# Minibinder swaps against the DHX32 ATP-binding domain

The target is the helicase ATP-binding domain of human DHX32, a putative pre-mRNA-splicing RNA helicase. Its site is a mostly helical surface with both nonpolar and charged side chains.

Target sequence: MENLLQNQIVIVSGDAKCGKSAQVPQWCAEYCLSIHYQHGGVICTQVHKQTVVQLALRVADEMDVNIGHEVGYVIPFENCCTNETILRYCTDDMLQREMMSNPFLGSYGVIILDDIHERSIATDVLLGLLKDVLLARPELKLIINSSPHLISKLNSYYGNVPVIEVK

Starting 90-residue minibinder: SEEYEKKYDKAYQELVDALIKVKRKLTKNLNEEEREEFHKEFFEILEEDGKDPEEIVKRLEELAKEKKINPEIVKELRRPTKRFVKVLNQ

Predicted starting complex, target first:
Amino acid sequence: MENLLQNQIVIVSGDAKCGKSAQVPQWCAEYCLSIHYQHGGVICTQVHKQTVVQLALRVADEMDVNIGHEVGYVIPFENCCTNETILRYCTDDMLQREMMSNPFLGSYGVIILDDIHERSIATDVLLGLLKDVLLARPELKLIINSSPHLISKLNSYYGNVPVIEVK
Amino acid sequence: SEEYEKKYDKAYQELVDALIKVKRKLTKNLNEEEREEFHKEFFEILEEDGKDPEEIVKRLEELAKEKKINPEIVKELRRPTKRFVKVLNQ
């Protein structure tokens, strides 16, 4: 977490099974709490809607909260969040939809792009659009949970950003 | 090789940057509902044709015409696309 204090963008790398998808968003929620949500809460993307729901339920249980309260999720046709929600899991397409209506993503202090495994033009255009948001909002933090083989490309996009390995 | 990877990354980044600029120009005069619909179709094209940059350009020209947007804006993609395709063929 000290890397988020010093850097706007951090790359997290490690084995997919290590529980990063549950633990990293909880660490980011603690960060947002430490600044009294001055810049908003946390949003974490996942590719598959089943994974979104399963992670949200797991994290709500681990944090000892009810789903839809402090921890929630948004998938197509289902929004399980309230105005109390500080940690949202969503599908990639739901984040993209929110960017269209709220181009500066003003409800969030931390964005987590989970499970970046493959180079695609669509993913890289999304990363470029987020780069513009980050320039406009210096307080906004971005965490990229990436496969090791994409780290050099991500560093090329964002400059030499810190890489944290998680077991 | 390392030299090839540097050429690839440069040409690829120029294509990505051009796509972002073109998207902004194509959506500049659209209302909020039109921008949301265009954004959805734009990313559908990138996801479906992401391995074929020349097809992306063709489909974006068609999309611009369908939405009654000046398709000449899409011509800005031709040079970055040609450069990237040239690198792919090395």

At the start, binder helix 1 lies along target I121, D124, V125 and G128, between salt bridges to R119 and D132. Helix 2 meets target M100 and the stretch from I121 to L129. None of these binders has been made or assayed, so all structures and outcomes are computed. Every swap is in the binder, and each mutant is compared with the parent, the best design so far.

## 1. Q13K, L15Y, H39L, R59L

Predicted affinity for this mutant goes down. In the parent, Q13 rests on target Y157 and H39 on target M100, while L15 and R59 make little or no contact. The mutant cannot be placed reliably, so its contacts offer no explanation.

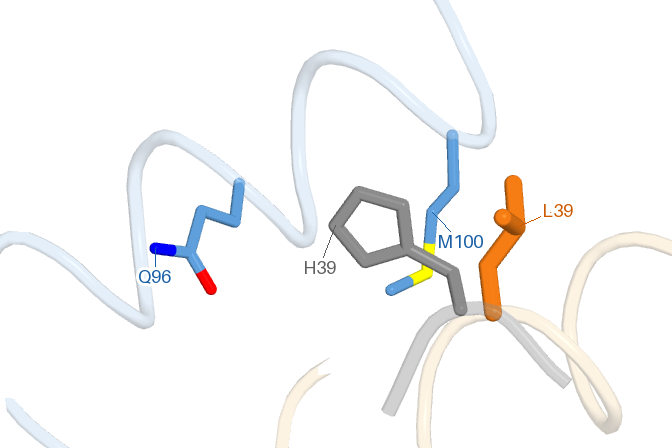
H39L beside target Q96 and M100, with the old side chain gray, the new one orange and target residues blue. Throughout, dashed lines are the polar contacts of just the one model drawn; the discussion ignores those that don't recur across predictions.

## 2. Y12N, V16F, R35M

With these swaps, the complex is predicted to form far less readily, and its geometry is uncertain. The parent's Y12 hydrogen-bonds to target D124 and the S120 backbone, and its V16 sits against target D124 and V125. Asparagine may be too short or phenylalanine too bulky, but neither is tried alone.

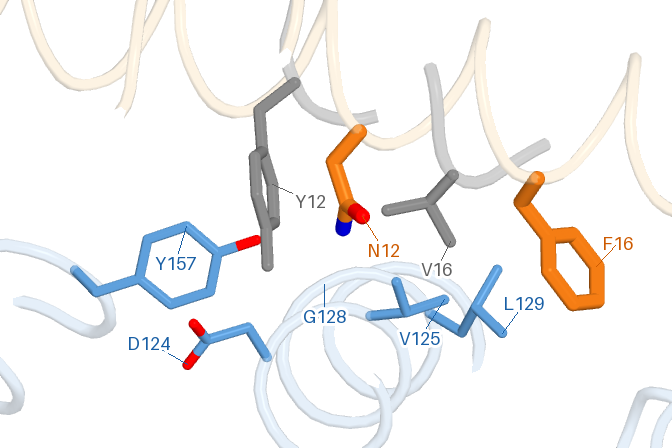
Y12N and V16F near target D124, V125, G128, L129 and Y157, with the old binder overlaid on the new pose.

## 3. Y12H, Q13G, E36I

This set slightly favors predicted binding and becomes the parent. Binder H12 keeps the hydrogen bond to target D124, loses the one to S120 and gains contact with R119. Binder G13 gives up target Y157, while I36 puts a nonpolar group on target M100, plausibly a better match than glutamate.

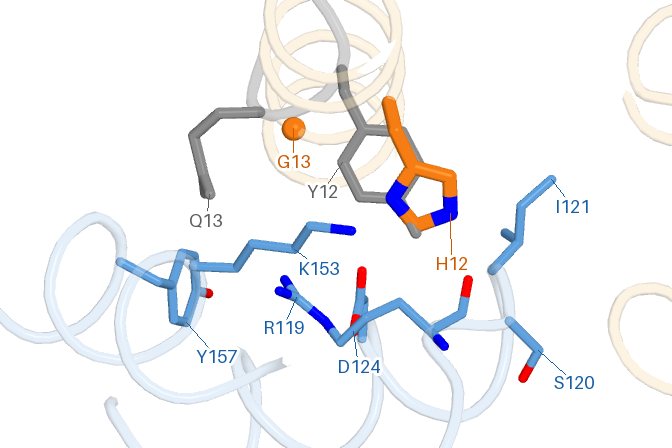
Y12H and Q13G among target R119, S120, I121, D124, K153 and Y157.

## 4. D9W, V16H, I20V, H39R

Predicted affinity falls sharply, and no dependable binding mode emerges. The swaps remove the acid paired with target K153 and put polar side chains where the parent touches target V125 and M100. Any of these could be costly.

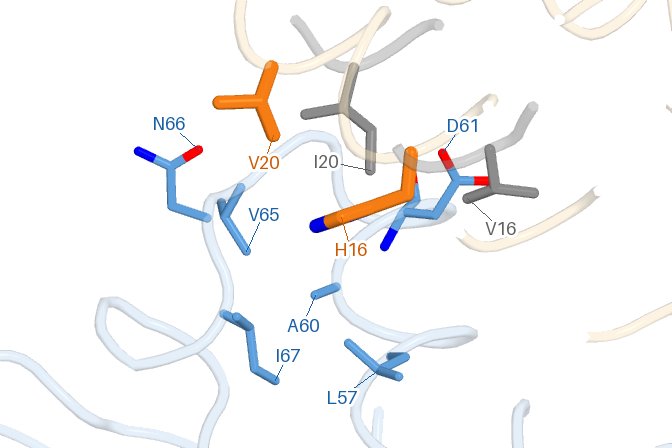
V16H and I20V near target L57, A60, D61, V65, N66 and I67, with the old binder overlaid on the new pose.

## 5. K23Y, I36V, K40V

The complex is expected to form about as readily after these swaps, so the parent stays. Binder Y23 still touches target L129, and V36 and V40 still touch target M100. A contact gained with target A122 may offset packing lost at D124 and G128.

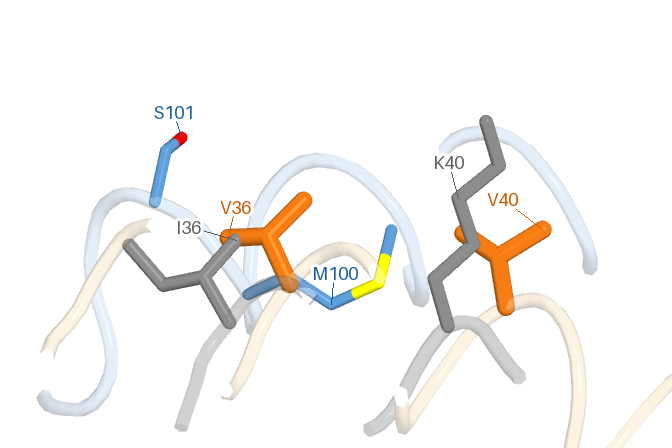
I36V and K40V beside target M100 and S101.

## 6. D9M, H12T, P53F

Together these swaps disfavor modelled binding and leave the binder's placement unsettled. Methionine cannot keep binder D9's salt bridge to target K153, and threonine may not reach target D124 as histidine does. The parent's P53 has no lasting target contact.

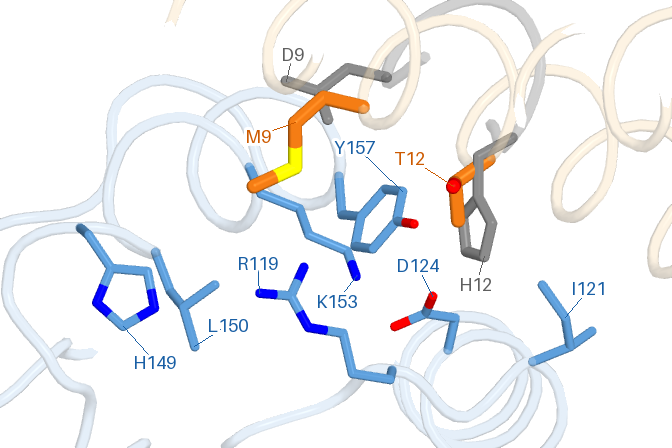
H12T and D9M near target residues including R119, I121, D124 and K153.

## 7. K23L, P53I

Predicted affinity edges up, and both swaps carry forward. Binder L23 only grazes target L129, where lysine packed, and binder I53 just reaches target I121. Binder E47 gains contact with target A122, while F43 loses target L126. These small shifts do not clearly explain the gain.

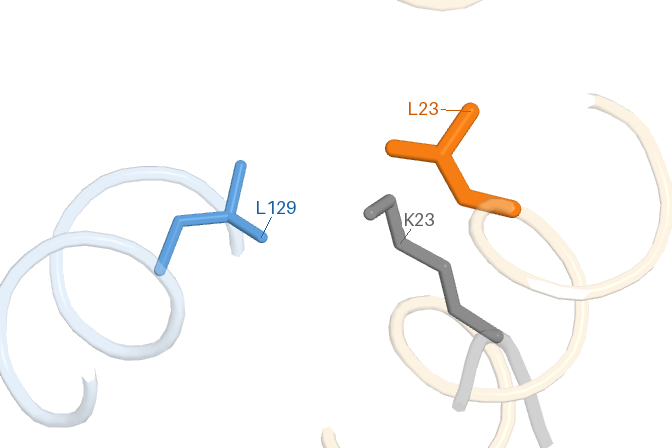
K23L beside target L129.

## 8. I20V, R24N, K40D, E47K

In the prediction, this complex forms about as readily as the parent's, and the swaps are dropped. Binder D40 gains a salt bridge to target R97, but N24 reduces the bridge with target D132 to a hydrogen bond, so the two may cancel. Binder V20 adds contact with target L129, and K47 stays on target A122.

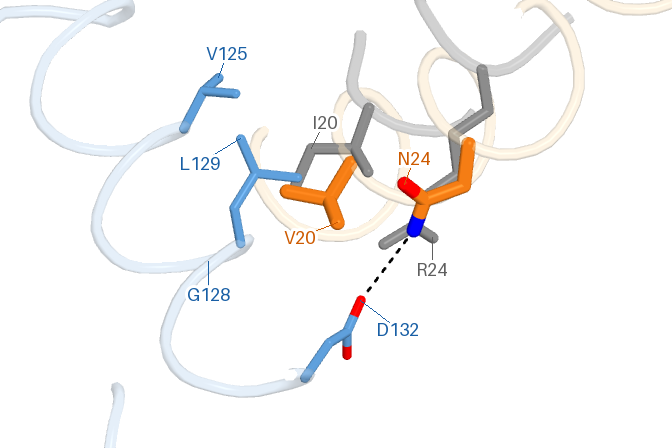
I20V and R24N against target V125, G128, L129 and D132.

## 9. R24N, K40D, E47K, I69L

This combination has a roughly neutral influence on predicted binding, and the parent stands. Binder D40 and K47 pair with the opposite charges of target R97 and D92. Possibly offsetting this, binder N24 loses target D132, and binder E44 lies near the like charge of target D93. Binder position 69 stays out of contact.

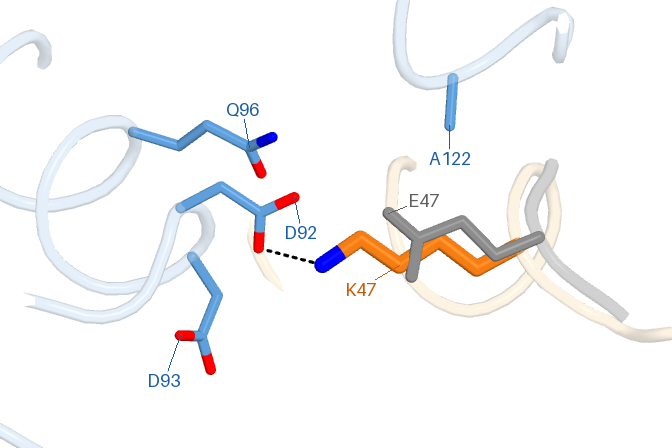
E47K near target D92, D93, Q96 and A122.

## 10. H12W, I53W

Predicted affinity for the double tryptophan mutant drops. Binder W12 keeps the hydrogen bond to target D124, and W53, L15, V16 and L19 all settle against target I121. However, the salt bridge to target R119 goes, as does some helix 2 packing on A122 and L129. The large rings may shift how the helices sit.

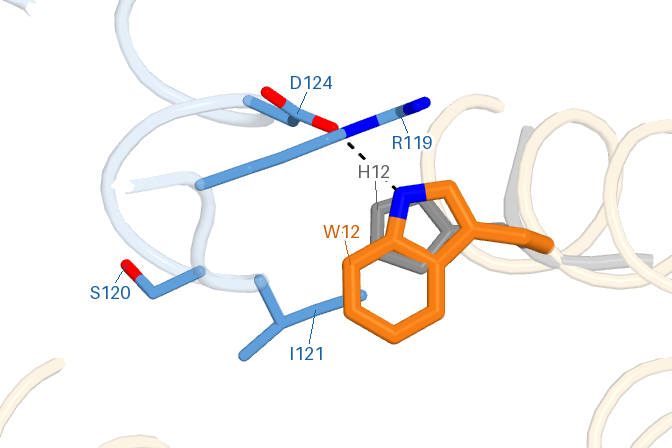
H12W beside target R119, S120, I121 and D124.

## 11. L15F, H39A, K40D, E47K

With these swaps, the complex is predicted to form more readily, making this the new parent. Binder F15 presses on target I121, which leucine only brushed, and A39 keeps contact with target M100. Binder D40 and K47 again bridge to target R97 and D92. That pair brought no net gain in mutants 8 and 9, so the difference may lie in binder F15, A39 or the retained R24.

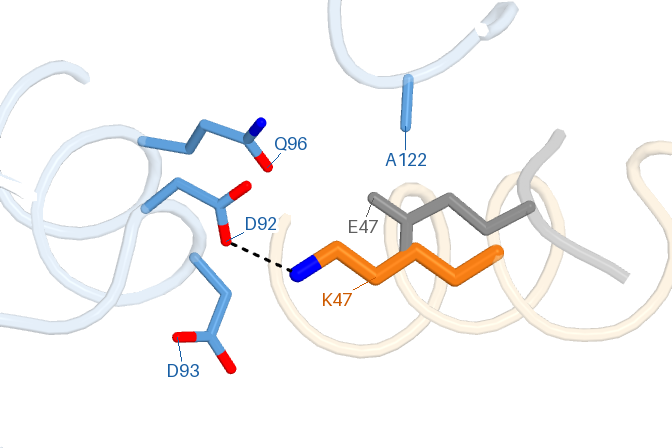
E47K with target D92, D93, Q96 and A122.

## 12. L23F, E32M, R35V

These swaps are about neutral for computed binding and are not kept. Binder F23 and V35 lie against target M100, but R35's hydrogen bond to that residue's backbone is gone, as is the salt bridge to target D92. Binder M32 stays on target S101. Added packing and a new hydrogen bond from binder Y8 to target R119 may balance the losses.

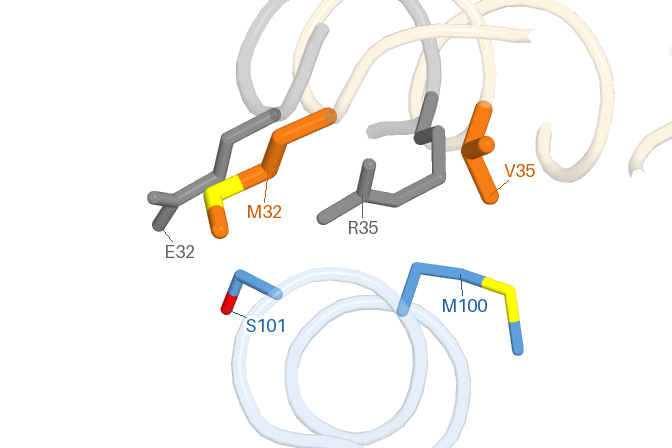
E32M and R35V beside target M100 and S101.

## 13. R24Y, I36D, A39D

Predicted affinity declines steeply, with no trustworthy arrangement of the complex. Tyrosine cannot form binder R24's salt bridge to target D132, and acids replace the nonpolar groups touching target R97 and M100. Burying charge against methionine is a plausible cost, though it is not isolated here.

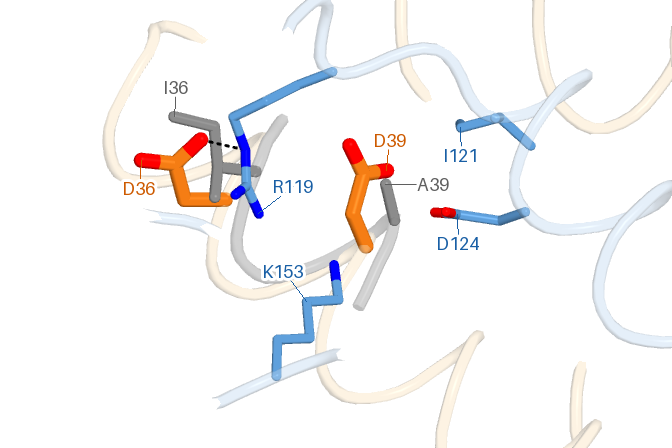
I36D and A39D with target R119, I121, D124 and K153, with the old binder overlaid on the new pose.

## 14. H12Y, I36V, D40E, F84L

The modelled complex forms about as readily, so the parent is retained. Binder Y12 keeps the hydrogen bond to target D124, V36 and E40 preserve the contacts with target R97, and position 84 remains off the interface. Binder F15 and K47 lose their partners, perhaps compensated by gains at target S101, A122 and D132.

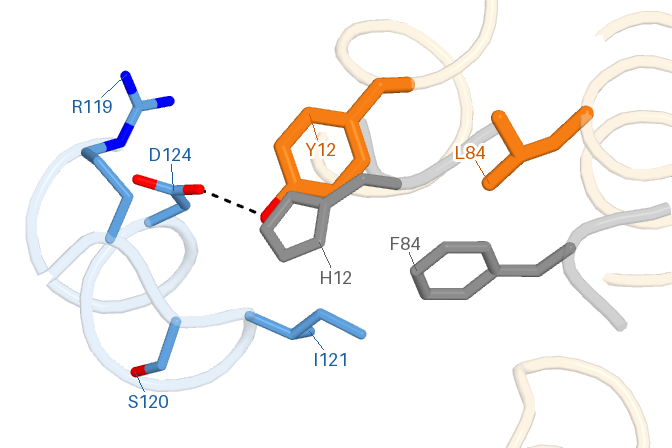
H12Y and F84L, shown with target R119, S120, I121 and D124.

## What the target wants

The best design overall is mutant 11, carrying Y12H, Q13G, L15F, K23L, E36I, H39A, K40D, E47K and P53I. Its predicted binding is far better than the starting design's, with moderate confidence in the interface.

Final sequence: SEEYEKKYDKAHGEFVDALIKVLRKLTKNLNEEERIEFADEFFEILKEDGKDIEEIVKRLEELAKEKKINPEIVKELRRPTKRFVKVLNQ

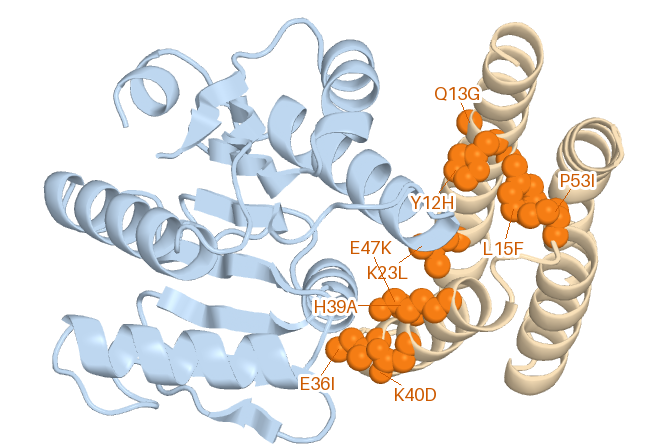
The final complex, with the target pale blue, the binder pale orange and side chains that differ from the start as orange spheres.

The predictions favor a nonpolar core, with binder F15, V16, L19, I20, F43 and L46 covering target I121, A122, V125 and G128. Binder position 12 suits histidine or tyrosine, hydrogen-bonded to target D124. Modest nonpolar side chains at binder 36 and 39 fit against target R97 and M100.

Around this core, the favored design matches charges: binder D9 with target R119 and K153, R24 with target D132, an acid at 40 with target R97, and K47 with target D92. The last bridge appears dispensable when other contacts compensate.

The predictions disfavor designs that lose the acid at binder 9, put a short polar residue at 12 or a ring at 16, place charge at 39, or pair tryptophans at 12 and 53. Each warning comes from combined swaps, so blame on any single position is an inference.